Biochemist: The target is an OmpA family protein from a Paracoccaceae bacterium: MRTETFSDGSTRTFVTRADGVQIVTIRDAFGQVQRRTRIDADGRAVVLIDDTRRFEPIDVTTLPRPTASDLAYRDATNLADLRKVLKAAEARDLGRSFSLNQVREYQEVRDLAPEINLDNITFQTNSAAIQPSEAEQLREIGLLMVDYIAENPREVFLIEGYTDAIGDESYNLLLSDRRAETVALALSEYFGVRGENMVVQGYGERFPLVPTLEAERLNRRVAVRRITGLIQPR

The starting design is a 73-residue minibinder: MSRALRKARKQVEDMAEGRYEPNYENQNGIAVLYLHMSPEEREELVEFARSKLPEDDFEGLMSVVKLRVKEAQ

A model of the two together, with the target as the first chain:
């Protein structure tokens, strides 16, 4: 991996794989991804993320609300139901696209893509580790992600990490990032999901599945969204 | 002092001191904590935030608080 740093604090990172594929990521001074490009061994470039384009500001009061079907998809576990959730995330007539930063910052934007809750992954308090048997629980979603990426190399999946409200908020933000990273790594190493097609984001304790400030196993979770339809131009 | 109020005050202080970005997501996190508070605790948080935050950040926070309160009704 090679990193270039610019005078405005932005960075450009090059990761070259053994097969000759190169991933180029540009981040701003705060570490937020601005652009991610996959360059094949033959030199062909596929832009996965491009926040340098112009995007209309977000007015949350104008966004469609999640449907009852979208809310029910959170509990999908078998292959057929997972396929339905990922299909439901295909582009709808939204009239716009969103930047990755808008997806990351606005819950109302994220909710336009149905959430898959990975509640079969159980995190111990203060831990981001998963057991090998828990990584196996990722097989069905991992195989579907591989299939989607093989069909469209511009697919982007958001891996979201969460904690319950026990402990320090800033530590919980860090822990939630690590949980999402652990799941993304497991998807990559065990099931072959390409890392460049995943974005990791921790939210700490902020958006609990169960609305409590007490210890809650269901709030110590990771979720997945297929955000391709939100961020790709039509 | 409730846990909601303690957490929210810390986040306001961190925001005022530049350790916590005053973006929509972080304002939303404080607004969710606000919903857990009694009326007296809500007033205390608002006065604390007014005293600590620049005007624009305080107004941003309050717009998100109002949004969450309206949605909860």

What is the site like?

Structural biologist: It is mostly loops with some helix, where acidic residues such as Glu105, Glu108 and Glu205 lie among the hydrophobic Tyr203, Phe207 and Leu213. Every structure and binding change here is computed by a model, not measured.

Biochemist: The first round changes Lys7 to Tyr, in the binder's first helix. What happens?

Structural biologist: Predicted affinity is much lower. Lys7 hydrogen-bonds to the target's Ala165 and Gly167 backbones and forms a salt bridge with Glu205. Tyrosine cannot supply that charge, and no reliable pose emerges.

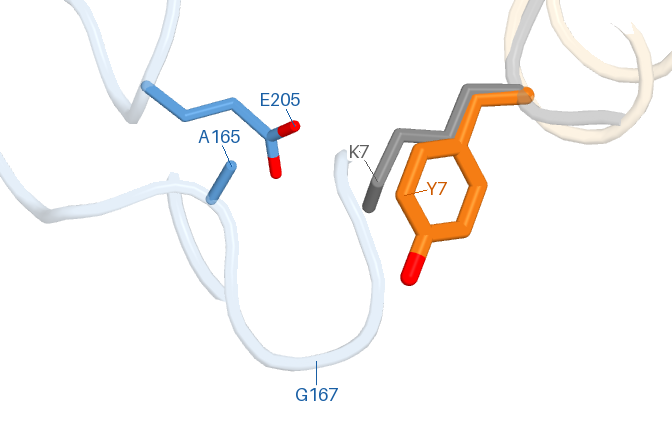
Lys7 to Tyr overlaid on the parent pose near Ala165, Gly167 and Glu205, with the old side chain gray, the new orange and target residues blue. The close-ups each come from a single predicted structure, whose polar contacts are dashed; the description keeps to bonds found in a majority of the models.

Biochemist: And Tyr24 to Phe, in the second helix?

Structural biologist: It is computed to be strongly unfavorable. Tyr24 rests against the target's Val60, Glu105, Tyr106 and Glu108, hydrogen-bonding to Glu108. The missing hydroxyl may matter, though the variant's placement is too uncertain to tell.

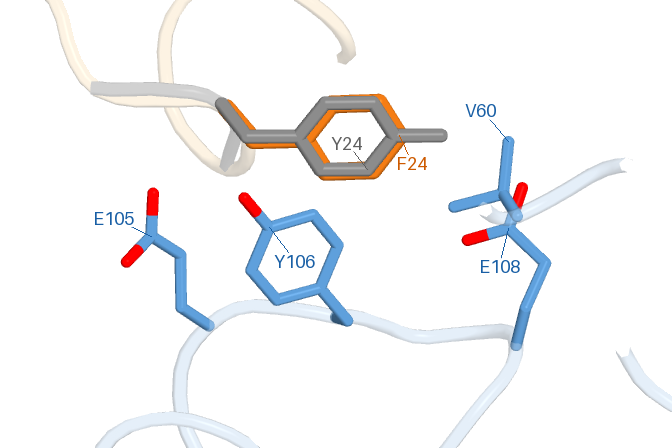
Tyr24 to Phe overlaid on the parent pose beside Val60, Glu105, Tyr106 and Glu108.

Biochemist: What about Tyr24 to Glu?

Structural biologist: Predicted affinity decreases sharply, again without a dependable pose. In this arrangement, glutamate would replace the ring with a negative charge beside two target glutamates.

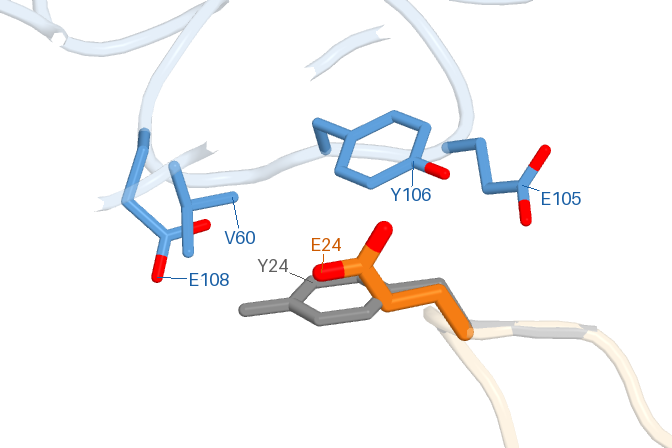
Tyr24 to Glu overlaid on the parent pose near Glu105 and Glu108.

Biochemist: Leu33 to Phe, further along that helix?

Structural biologist: Predicted affinity is lower. Leucine touches the target's Leu213, whereas the phenylalanine variant has no trustworthy pose, leaving the cause unclear.

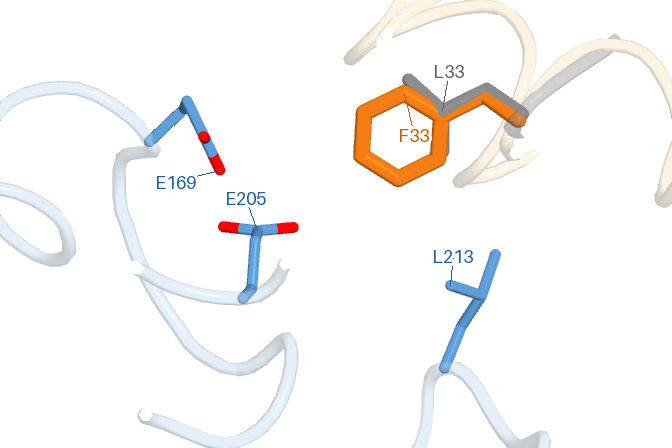
Leu33 to Phe with Glu169, Glu205 and Leu213.

Biochemist: How does Glu21 to Arg fare, in the loop between those helices?

Structural biologist: Predicted affinity increases. Glutamate has no stable contact, while arginine lies against the target's Phe30. Removing a negative charge near the target's Asp28 may also help. This becomes the parent sequence.

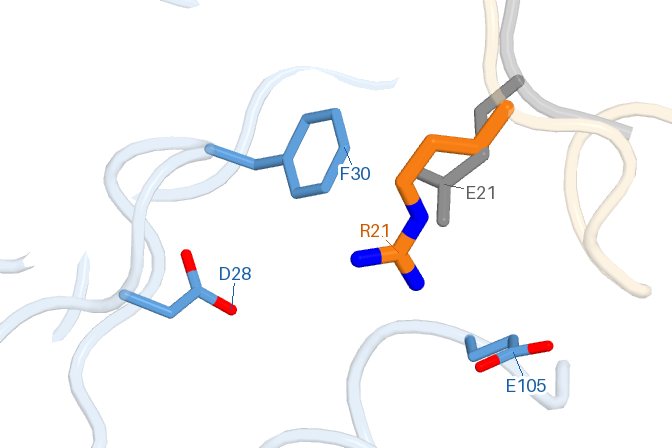
Glu21 to Arg with Asp28, Phe30 and Glu105.

Biochemist: Ala4 to Val, in the first helix?

Structural biologist: That is computed to be unfavorable. Valine presses against the target's Leu213, which alanine only grazes, and binder Arg3 joins it. However, binder His36 loses Leu213 and binder Tyr20 loses the target's Leu173, so the added bulk may displace other contacts.

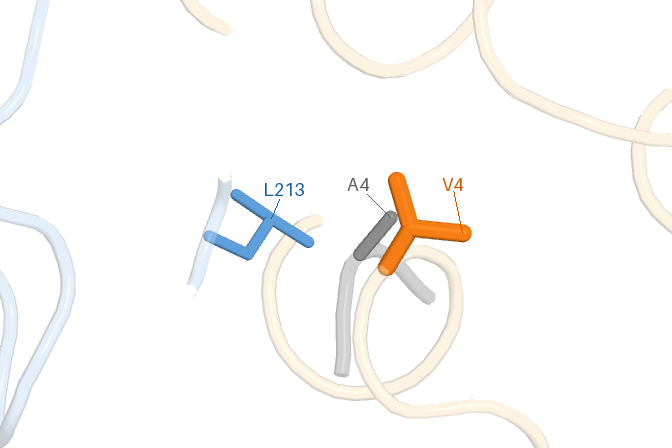
Ala4 to Val beside Leu213.

Biochemist: What does Tyr24 to Glu do now that Arg21 is present?

Structural biologist: Predicted affinity is about unchanged, but the binder sits differently. Glu24 makes none of tyrosine's contacts, so this is weak evidence that the original interface tolerates it. Tyr24 stays.

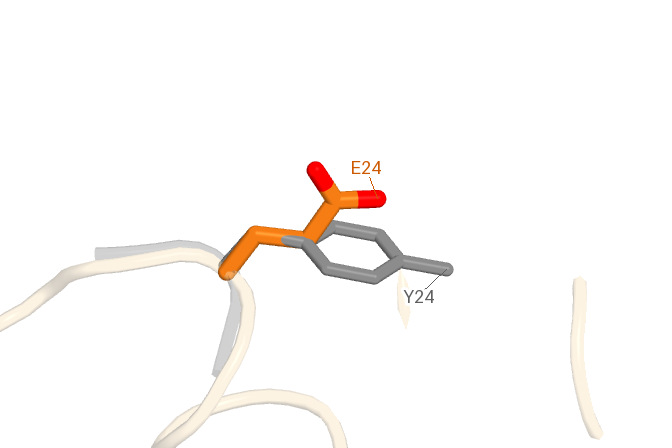
Tyr24 to Glu with the old binder overlaid on the new pose, and no target residue close enough to draw.

Biochemist: And Arg21 to Asp?

Structural biologist: Predicted affinity decreases. Contact with the target's Phe30 disappears, as do the links from binder Lys10 to target Asp168 and binder Tyr20 to target Leu173. Like the original glutamate, aspartate may be repelled by the target's Asp28.

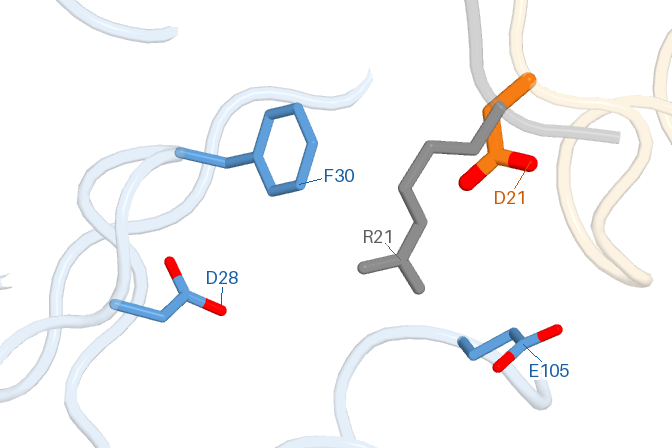
Arg21 to Asp with Asp28, Phe30 and Glu105.

Biochemist: Next is Glu25 to Met, in the second helix.

Structural biologist: Predicted affinity is much higher. Both side chains nestle against the target's Glu105, Tyr203 and Phe207. Methionine gives up a salt bridge with target Arg110, but probably suits the aromatic rings better and avoids repelling Glu105. Binder Arg3 and Asn28 gain hydrogen bonds to the target backbone, while Lys7 loses some packing. Met25 joins the parent sequence.

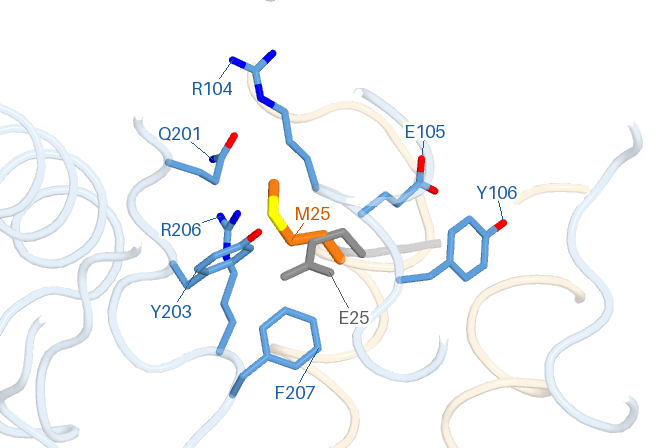
Glu25 to Met among Glu105, Tyr203, Arg206 and Phe207.

Biochemist: Arg68 to Met, in the fourth helix?

Structural biologist: The edit is computed to be highly unfavorable. Arginine's salt bridge with the target's Glu108 is gone, and methionine finds no partner. Binder Asn28 and Val32 also lose their contacts with target Arg206 and Pro208.

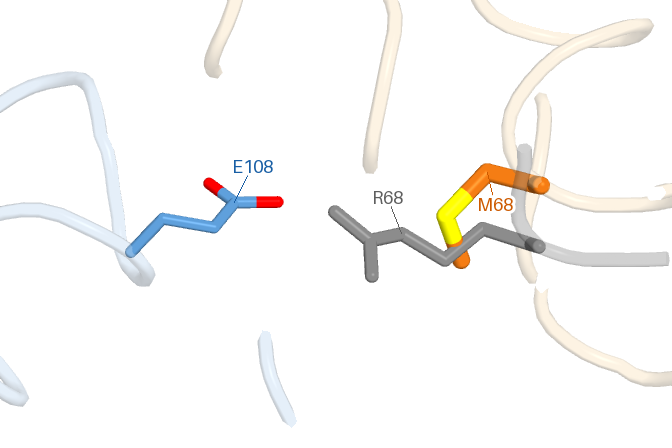
Arg68 to Met near Glu108.

Biochemist: What about Arg21 to Thr?

Structural biologist: Predicted affinity barely moves, and Arg21 stays. In this parent sequence, arginine pairs with the target's Asp28 and touches Phe30, and threonine does neither. Avoiding a negative charge here therefore seems more important than those contacts.

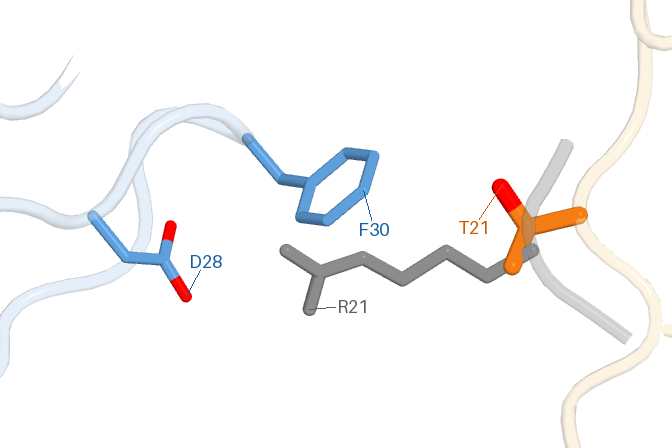
Arg21 to Thr with Asp28 and Phe30.

Biochemist: And Arg68 to His?

Structural biologist: Predicted affinity is lower. Histidine, shorter and mostly neutral, also loses the bridge to the target's Glu108. Both replacements suggest a need for a long, positive side chain.

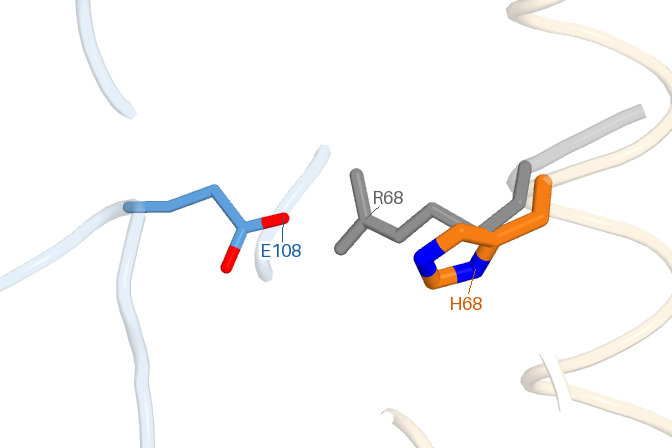
Arg68 to His near Glu108.

Biochemist: How does Lys7 to Arg turn out?

Structural biologist: Predicted affinity decreases steeply. Arginine keeps the bonds to the target's Ala165, Gly167 and Glu205 and adds contact with Glu169, though binder Tyr20 and Tyr24 lose some packing. The contacts do not explain so large a drop, but charge alone appears insufficient.

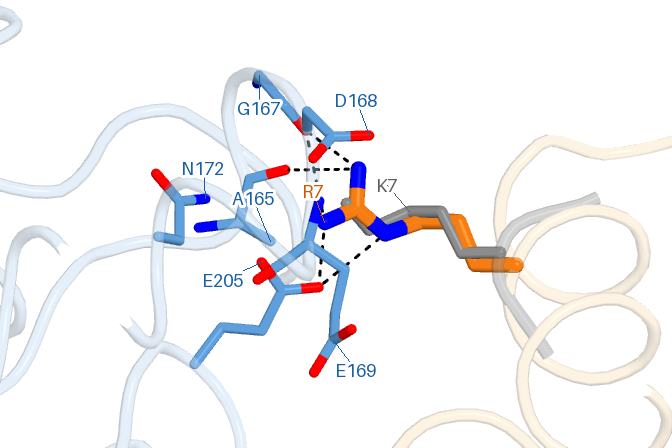
Lys7 to Arg with Ala165, Gly167, Glu169 and Glu205.

Biochemist: Glu71 to Lys, near the binder's C-terminus?

Structural biologist: It is computed to be roughly neutral. Glutamate only brushes the target's Arg65. Lysine forms a salt bridge with target Glu108, but binder Tyr24 stops packing against that residue, perhaps offsetting the gain. Glu71 remains.

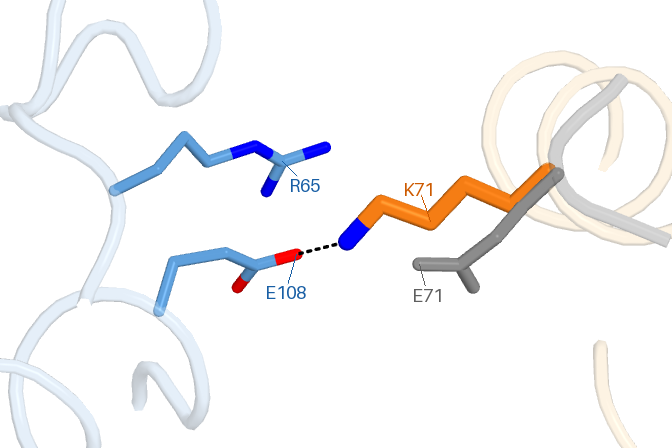
Glu71 to Lys with Arg65 and Glu108.

Biochemist: What does Leu33 to Tyr do?

Structural biologist: Predicted affinity holds about steady, so leucine stays. Tyrosine keeps the contact with the target's Leu213 and adds packing and a hydrogen bond with Glu205. Its hydroxyl may compensate for an awkward ring, although the phenylalanine result comes from an earlier parent sequence.

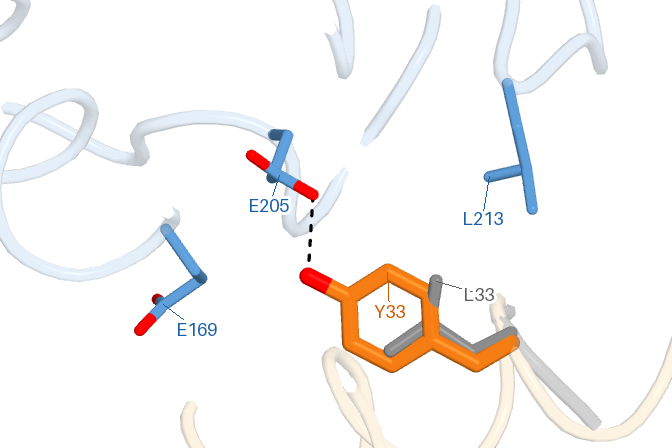
Leu33 to Tyr with Glu169, Glu205 and Leu213.

Biochemist: And Asp14 to Asn, in the first helix?

Structural biologist: Predicted affinity is higher, and the edit is kept. Aspartate has no lasting contact and asparagine just skims the target's Glu169, so relief of charge repulsion is a likelier cause than any new bond.

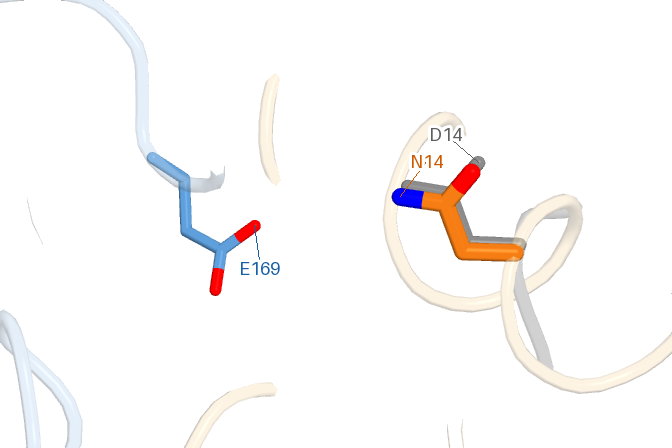
Asp14 to Asn near Glu169.

Biochemist: Which design is best overall?

Structural biologist: The one combining Asp14 to Asn, Glu21 to Arg and Glu25 to Met. Its modelled interface is confident, and its predicted affinity is far higher than at the start: MSRALRKARKQVENMAEGRYRPNYMNQNGIAVLYLHMSPEEREELVEFARSKLPEDDFEGLMSVVKLRVKEAQ

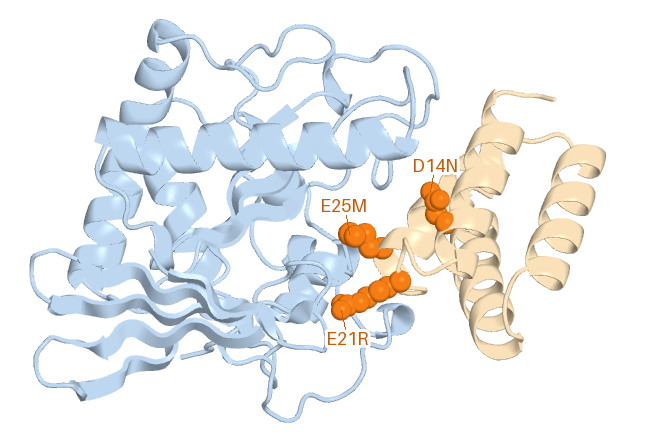
The final complex, with the target pale blue, the binder pale orange and the changed side chains as orange spheres.

Biochemist: So what does this target want from a binder?

Structural biologist: The predictions favor lysine specifically at binder position 7, reaching the target's Glu205 and nearby backbone, and arginine at 68, paired with target Glu108. In this pose, they favor tyrosine at 24, against target Val60, Tyr106 and Glu108, and hydrophobic methionine at 25, against target Tyr203 and Phe207. Beside the target's Leu213, they prefer a small alanine at binder position 4 and leucine or tyrosine over phenylalanine at 33. They argue against acidic side chains at 14, 21 and 25, where neutral ones suffice, and against adding bulk merely to gain a contact.